The starting design was a 118-residue nanobody directed at a translation elongation factor EFTu-like domain-containing protein from Ruania.

Target sequence, possibly a single domain: MFWRKRKAKDSATTTGPTEFTAGSLTVESVFTITGRGTVVAGTVDSGSLAEGQHVTVLRSGQVVVASRIAGVEMFQQRGTVAEAGVQAGLLLEGVHRTMVEPGDVVVG

Starting nanobody: QVQLVESGGGLVRPGGSLRLSCAASGSISSLFFVGWYRQAPGKQRELVARIFSSGSIEYADSVKGRFTISRDNAKNAVYLQMNSLKPEDTAVYYCNAAGFGGDGGEYWGQGTQVTVSS

Computed backbone of the complex, before any changes:
């Protein structure tokens, strides 16, 4: 049986995080990829943000929506992880464009 | 502000080829992606092809192997080479893009008609 190490022990009492990378990204723009969903774009402020990671969008410290990063796009590089200092677009699962706005912060 | 202008549409016989061009008024290097959608009468607009700044490319299943999207940063343009055209490819083709920045939004061209008919 394949051992599920993605913090199953850390999530025994609650829905555990898929990643422990403490990342944040301040939203600079919001757009829709037709057929895929809503993308929030900005520069990763700290840590890293990765495809598959559960995140919370904050506005002035208040939770706006919780989501999962379904995709990561970066300028002129391939990958599923955006590290601090990188400009990235994050495809947010189940988030409508009107739920988020520039100035929001995505935290993982 | 980015304006997108399509060209290269027209009437072609089945099995023929066309090359669509999308010229941008702003730098395409500042765009997160540029792509092509199409809409046939009575149908919903659907993705044809998209090229991301990372170099990643998406194609609709119906065009894989026949269409090729490419980007030329020096000419500030994106191209869609359409080979082996079928009547089912008849549609208005739209260039579409989005970018970063405080005014980042989705941009659409006005569309160019492609008609594949005997």

All structures and binding outcomes here were computed, and none was measured. Numbering runs sequentially along each chain, not by an antibody scheme, and residues belong to the nanobody unless marked as the target's.

The nanobody sat across the target's strands and adjoining loops. In CDR1, Phe32 lay against target Phe31, Glu73, Phe75, Ala88 and Gly89, and Phe33 against target Phe31 and Ile33. CDR2 added polar links, from Ser54 to target Glu73 and from Glu58 to target Arg36. In CDR3, Ala98 met target Phe31, while Phe100 covered target Ala41, Phe75, Gln87 and Ala88. Framework Tyr37 hydrogen-bonded to the backbone of target Thr34.

Each candidate was made from the parent sequence, the best design up to that point.

## Candidate 1

Changing Arg50 to Leu, Ser53 to Asn and Glu58 to Asp, all in CDR2, was predicted to improve binding. Leu50 kept the contact with target Ile33 while removing a positive charge near target Arg36, which plausibly relieved repulsion. Asn53 stayed against target Phe75 and added a hydrogen bond to the backbone of target Gln76. The shorter Asp58 preserved the salt bridge to target Arg36. All three changes were carried forward.

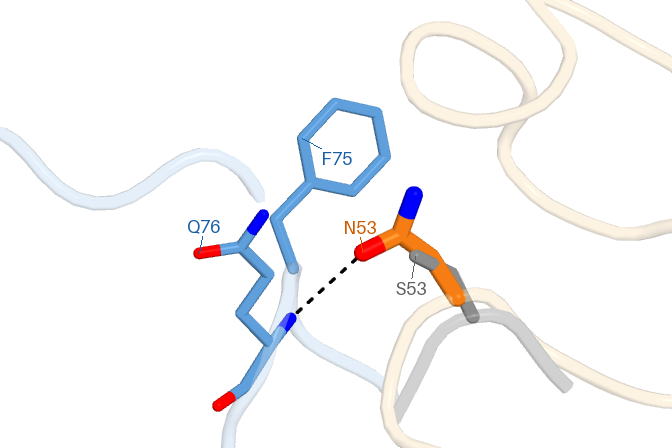
Ser53 to Asn beside target Phe75 and Gln76, with the old side chain gray, the new one orange and target residues blue. Throughout, dashed lines are the polar contacts of just the one model drawn; the discussion ignores those that don't recur across predictions.

## Candidate 2

Leu31 to Asn and Phe33 to Leu in CDR1, with Asn53 to Arg in CDR2, gave a large predicted loss. In the parent sequence, Leu31 had only grazed target Phe75, Phe33 had rested on target Phe31 and Ile33, and Asn53 had bonded to the backbone of target Gln76. The candidate could not be placed reliably, so its contacts were unknown, and it was dropped.

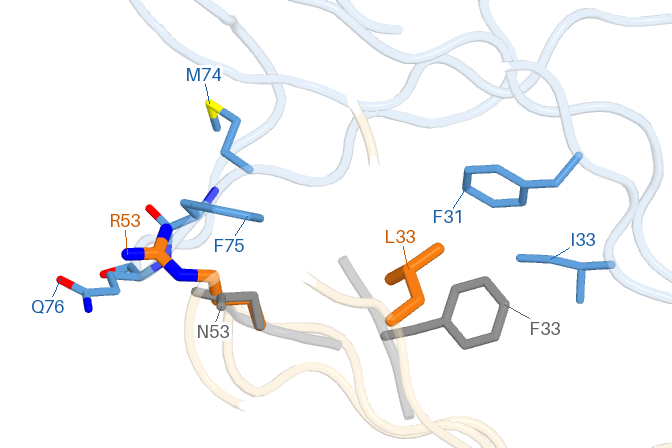
Asn53 to Arg and Phe33 to Leu, overlaid on the parent's pose, near target Phe31, Ile33, Phe75 and Gln76.

## Candidate 3

With Phe32 to Asn, Phe52 to Ile and Ser54 to Tyr, the nanobody was a far poorer predicted binder. No dependable pose emerged. The changes removed the rings lying against target Phe31, Ile33 and Glu73, and put a bulky side chain where serine had bonded to target Glu73. Either lost packing or crowding could have been responsible.

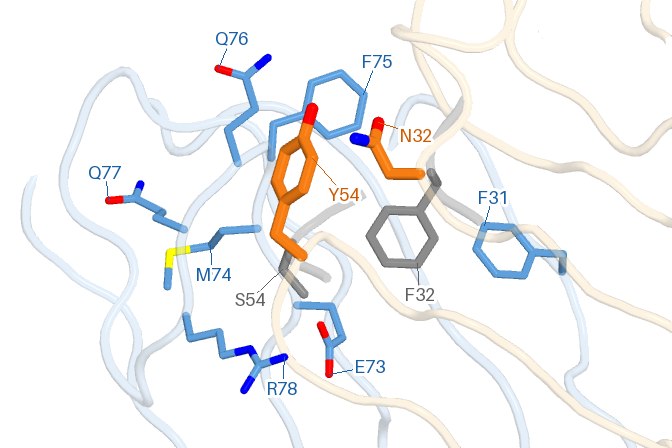
Phe32 to Asn and Ser54 to Tyr, overlaid on the parent's pose, with target Phe31 and Glu73 through Arg78.

## Candidate 4

Phe32 to Lys, Ser54 to Asp and Gly55 to Pro made binding much less likely, by the model. The pose was uncertain, but chemistry suggested several causes. Lysine brought a charge to a largely nonpolar patch, and aspartate put an acid where serine had bonded to target Glu73. Proline restricted a stretch of CDR2 backbone that had hydrogen-bonded to target Arg78.

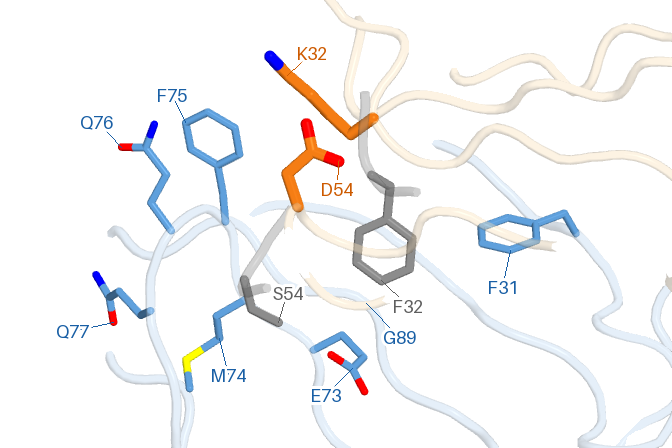
Phe32 to Lys and Ser54 to Asp near target Phe31, Glu73 and Phe75.

## Candidate 5

Ile57 to Thr in CDR2, with Phe100 to Trp and Gly102 to Ala in CDR3, produced a predicted gain. Phe100 had touched target Ala41, Phe75 and Gln87, whereas Trp100 spread over target Met74, Phe75, Gln87 and Ala88. The larger ring probably covered this patch better, although it was not tested alone. Ala102 brushed target Glu28, and position 57 had no lasting contact before or after.

Elsewhere, the backbones of Ser54 and Tyr59 gained hydrogen bonds to target Arg78 and Arg36, respectively, while Phe32 lost touch with target Phe75. This became the parent sequence.

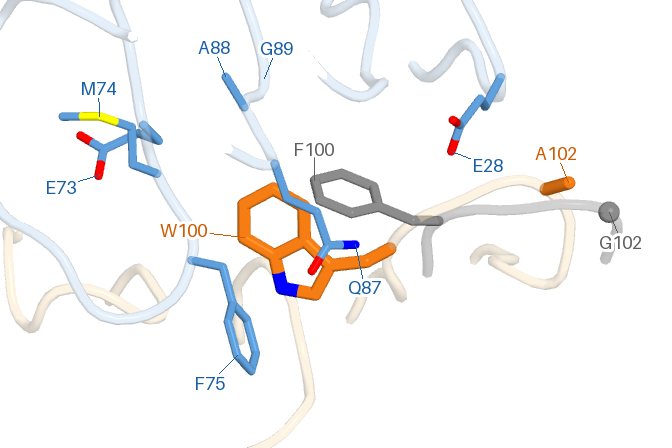
Phe100 to Trp and Gly102 to Ala with target Glu28, Met74, Phe75, Gln87 and Ala88.

## Candidate 6

The CDR2 changes Phe52 to Tyr, Gly55 to Glu and Asp58 to Tyr were predicted to impair binding greatly. Tyr52 kept its packing and added a hydrogen bond to target Arg36, and Glu55 retained the backbone bond to target Arg78. However, Tyr58 merely leaned on target Arg36 where aspartate had paired with its charge, and Tyr59 lost its backbone bond to that arginine. The missing salt bridge was a plausible cause.

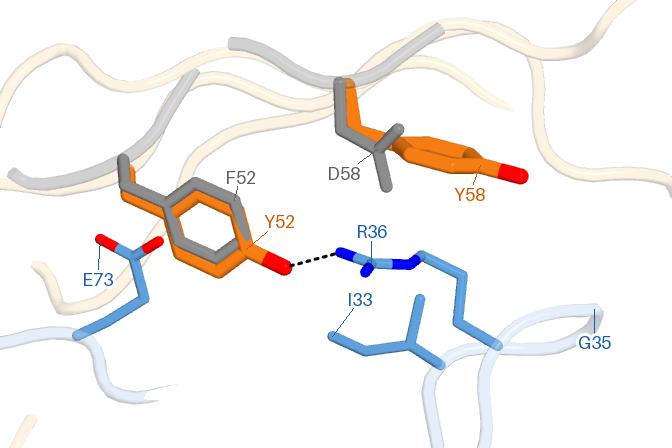
Phe52 to Tyr and Asp58 to Tyr around target Ile33, Arg36 and Glu73.

## Candidate 7

The candidate carrying Ser30 to Gly, Phe33 to Ser and Ala98 to Ile was superior by the score. Ile98 offered target Phe31 a larger hydrophobic side chain, which may have improved the fit. Ser33 gave up the old ring's contact with target Ile33, and position 30 still only skimmed target Phe75. Packing also disappeared between Phe32 and target Gly89, Phe52 and target Ile33, and Glu106 and target Phe31, so the contacts did not readily explain the gain. All three changes were kept.

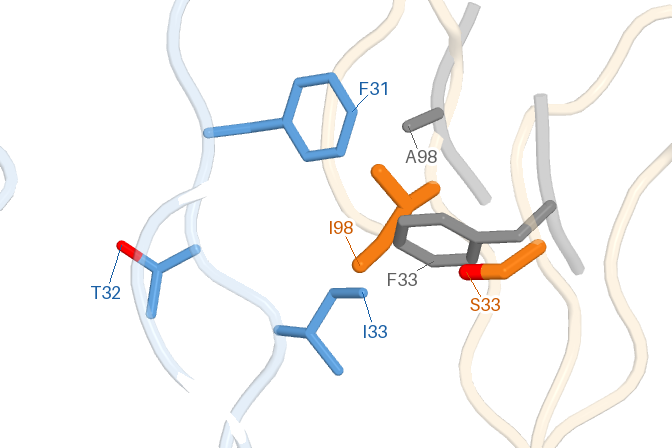
Ala98 to Ile and Phe33 to Ser facing target Phe31, Thr32 and Ile33.

## Candidate 8

Leu50 to Ser, Phe52 to Tyr and Gly99 to Ala led to a steep predicted loss. Ser50 no longer reached target Ile33, while Tyr52 remained against target Glu73 and position 99 stayed at the edge of target Phe31. Glu106 gained a hydrogen bond to target Thr34. Uncovering target Ile33 may have been especially costly because positions 33 and 52 had already let go of it.

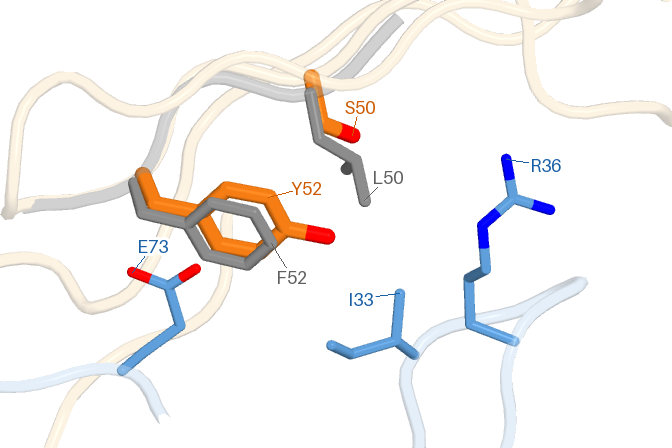
Phe52 to Tyr and Leu50 to Ser beside target Ile33, Arg36 and Glu73.

## Candidate 9

Ser54 to Leu, Gly101 to Tyr and Glu106 to Arg yielded a much poorer predicted binder. Leu54 lay along target Phe75 through Arg78 but could not replace serine's hydrogen bond to target Glu73. Its neighbours were affected too: Asn53 stopped packing against target Phe75 and moved its hydrogen bond to that residue's backbone, and Gly55 lost its bond to target Arg78. Tyr101 scarcely met target Ser29. The disturbance in CDR2 apparently outweighed new bonds from Arg106 to target Thr32 and Thr34.

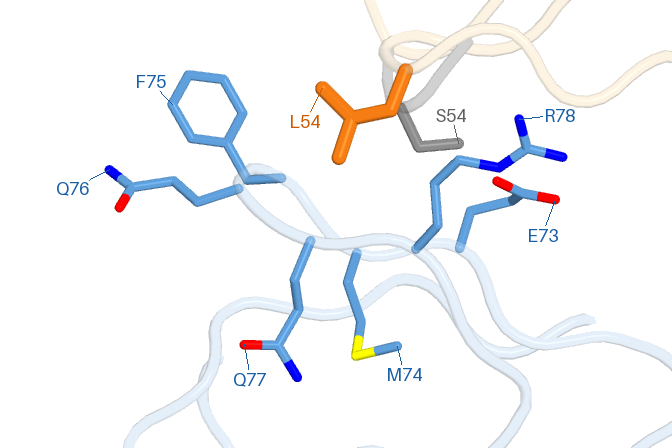
Ser54 to Leu alongside target Glu73 through Arg78.

## Candidate 10

Combining Leu50 to Tyr, Gly55 to Tyr and Trp100 to His was far inferior by the score. The model found no convincing placement. Histidine offered a smaller, more polar ring to the patch around target Met74 and Phe75, and the tyrosines may have crowded the sites beside target Ile33 and Arg78. These possibilities could not be separated.

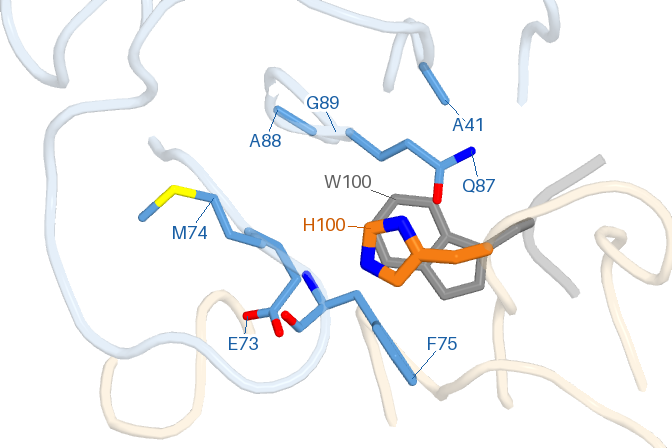
Trp100 to His near target Ala41, Met74, Phe75, Gln87 and Ala88.

## Candidate 11

In CDR3, Trp100 to Ser, Ala102 to Glu and Glu106 to Ser were predicted to impair binding severely. Ser100 kept none of tryptophan's packing against target Ala41, Met74, Phe75, Gln87 and Ala88, the likeliest source of the loss. The other positions had been marginal: Glu102 still grazed target Ser29, and Ser106 lost a faint contact with target Thr32. Phe52 regained its contact with target Ile33.

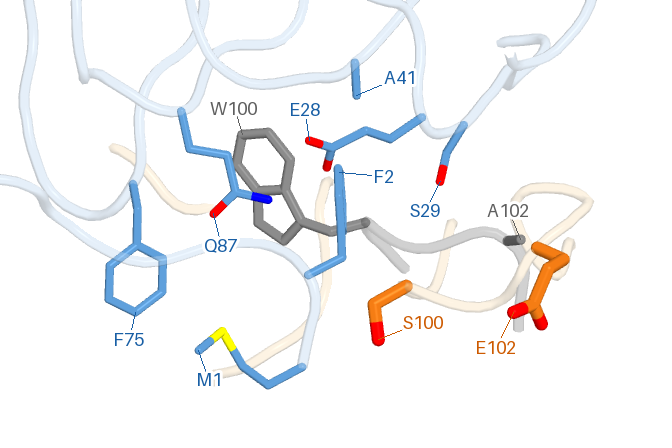
Trp100 to Ser and Ala102 to Glu with target Glu28, Ser29, Ala41, Phe75 and Gln87.

## Candidate 12

Phe32 to Trp, Asn53 to Arg and Trp100 to Phe left the nanobody far less likely to bind, by the model. Trp32 reached target Val39, Phe75 and Gly89 but left target Phe31. Arg53 stayed on target Phe75 without asparagine's bond to target Gln76, and Phe100 no longer covered target Met74 or Ala88. Keeping positions 32 and 100 aromatic was not enough in this combination.

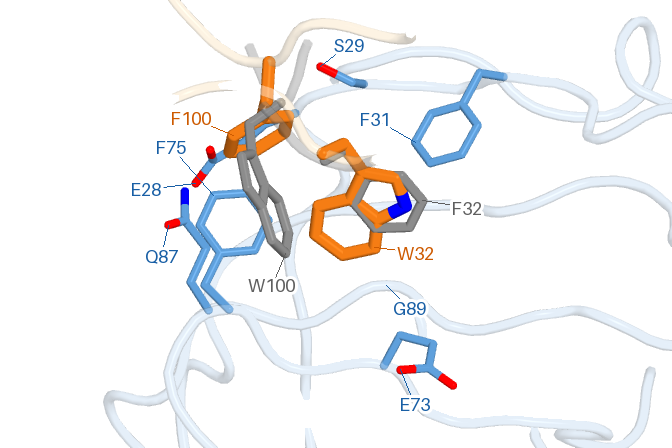
Trp100 to Phe and Phe32 to Trp, with the parent overlaid on the new pose, near target Phe31, Glu73, Phe75 and Gln87.

## Candidate 13

Leu50 to Arg, Asn53 to Arg and Trp100 to Phe brought a large predicted loss. With no trustworthy pose, only the old contacts offered clues. The changes returned a positive charge to the site by target Ile33 and Arg36, removed the asparagine bonded to target Gln76, and shrank the ring that had reached target Met74.

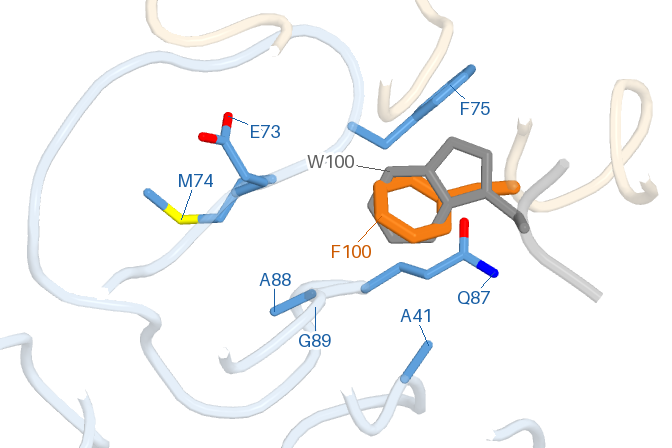
Trp100 to Phe among target Ala41, Met74, Phe75, Gln87 and Ala88.

## Candidate 14

Phe32 to Tyr, Tyr59 to Phe and Gly101 to Leu left predicted binding about the same. Tyr32 held on to target Phe31 and Glu73 and added target Val39, suggesting room for a hydroxyl. Leu101 settled against target Gln87, while Phe59 lost a light contact with target Arg36. The extra packing brought no clear net benefit, and the parent sequence stayed.

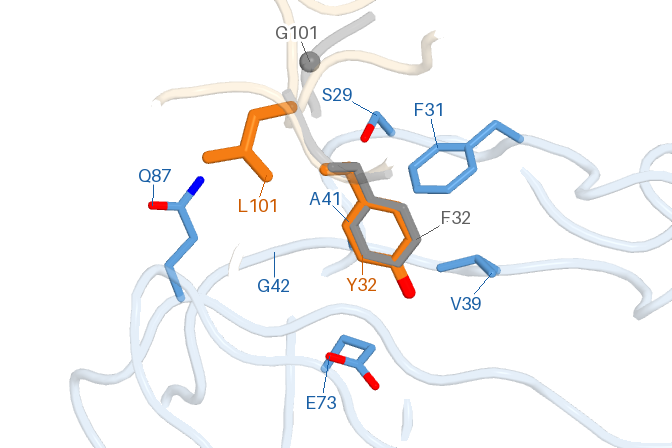
Phe32 to Tyr and Gly101 to Leu beside target Phe31, Val39, Glu73 and Gln87.

## Candidate 15

With Gly30 to Ser, Asn53 to Asp and Ser56 to Thr, the candidate was inferior by the score. The contacts gave little explanation. Asp53 kept asparagine's interactions with target Phe75 and Gln76, Thr56 remained peripheral, and Ser30 lost only a glancing touch on target Phe75. An added negative charge in a loop facing target Glu73 may have been unfavourable.

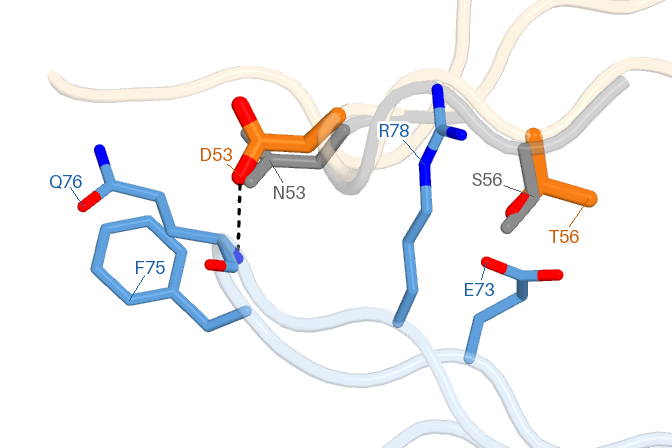
Asn53 to Asp and Ser56 to Thr with target Glu73, Phe75, Gln76 and Arg78.

## Candidate 16

Ser56 to Lys, Tyr59 to Arg and Glu106 to Gln were predicted to impair binding. Where serine had hardly made contact, Lys56 formed salt bridges with target Glu51 and Glu73 and bonded to the backbones of target Val72 and Gly79. Gln106 bonded to the backbone of target Thr32. Against this, Arg59 and Leu47 lost contact with target Arg36, and Asn53 and Ser54 stopped packing against target Phe75 and Arg78, respectively. The new charge pairs may have come at the expense of the existing CDR2 fit.

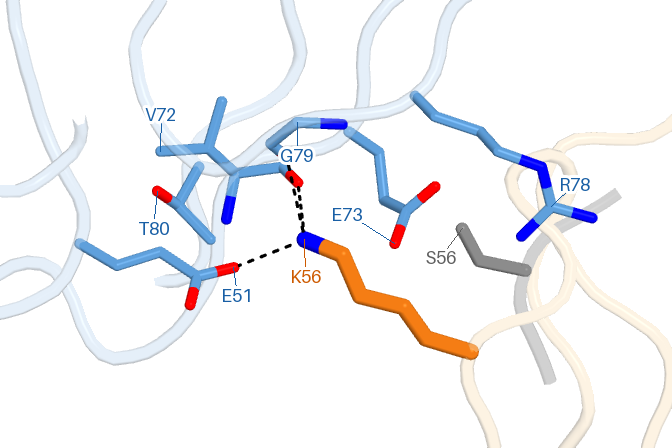
Ser56 to Lys near target Glu51, Val72, Glu73 and Gly79.

## Candidate 17

Changing Leu50 to Arg, Ile98 to Leu and Gly101 to Arg made a poorer predicted binder. The three positions kept their respective partners, target Ile33, Phe31 and, faintly, Ser29, so lost contacts did not account for it. Renewed repulsion between Arg50 and target Arg36 was one possibility, and the altered branching at position 98 another.

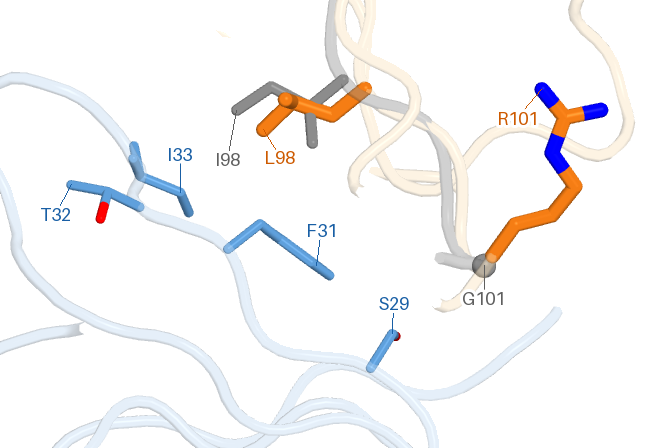
Ile98 to Leu and Gly101 to Arg by target Ser29, Phe31, Thr32 and Ile33.

## Candidate 18

Gly99 to Asp, Gly101 to Lys and Glu106 to Gln, all in CDR3, made a better predicted binder. Gln106 turned a slight contact with target Thr32 into a hydrogen bond to its backbone; an amide can donate such a bond, whereas a carboxylate cannot. The same bond had appeared in candidate 16, so it did not guarantee a gain. Asp99 and Lys101 only brushed target Phe31 and Ser29, as the glycines had, but may have stiffened the loop. All three changes were kept.

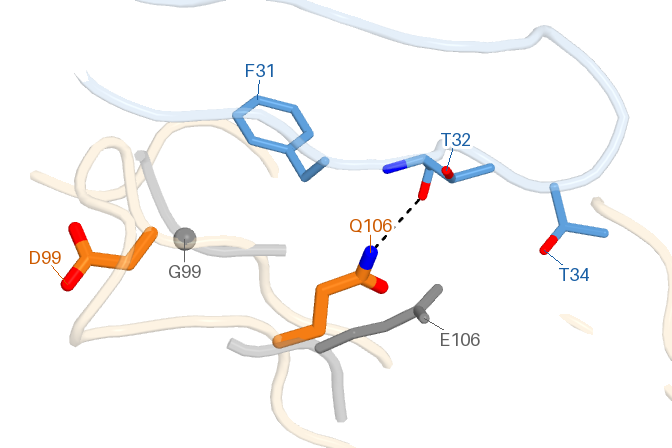
Glu106 to Gln and Gly99 to Asp beside target Phe31, Thr32 and Thr34.

## The resulting design

Candidate 18 was the best overall and far superior to the start by the score. It combined its own changes with those of candidates 1, 5 and 7, and its interface was modelled with confidence.

Final nanobody: QVQLVESGGGLVRPGGSLRLSCAASGSISGLFSVGWYRQAPGKQRELVALIFNSGSTDYADSVKGRFTISRDNAKNAVYLQMNSLKPEDTAVYYCNAIDWKADGGQYWGQGTQVTVSS

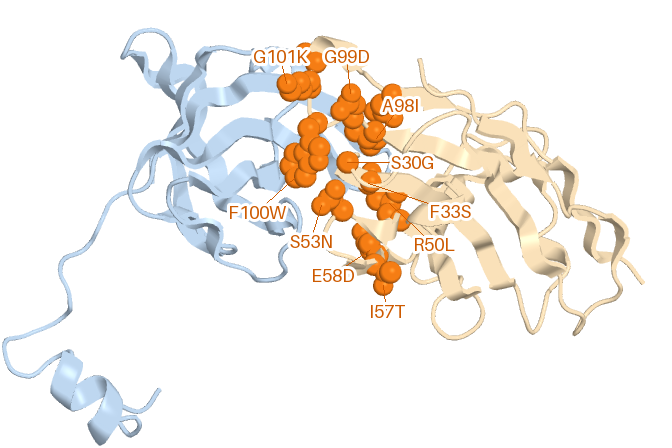
The final complex, with the target pale blue, the nanobody pale orange and side chains that differ from the start as orange spheres.

## What the target wanted

The predictions favoured hydrophobic cover for the target's strands: a broad tryptophan at 100 over target Met74, Phe75, Gln87 and Ala88, Phe32 and Ile98 on target Phe31, and an uncharged Leu50 on target Ile33. Tyrosine also appeared tolerable at 32.

Around this core, they favoured compact polar residues: Asn53 for the backbone of target Gln76, Ser54 for target Glu73, an acid at 58 for target Arg36, and Gln106 for the backbone of target Thr32. Glycine was retained at 55, its backbone bonded to target Arg78.

Because changes came in groups, each preference was an inference. On that basis, the predictions argued against a smaller residue at 100, asparagine or lysine at 32, arginine or serine at 50, a charge at 53, bulk or acid at 54, and giving up the salt bridge at 58.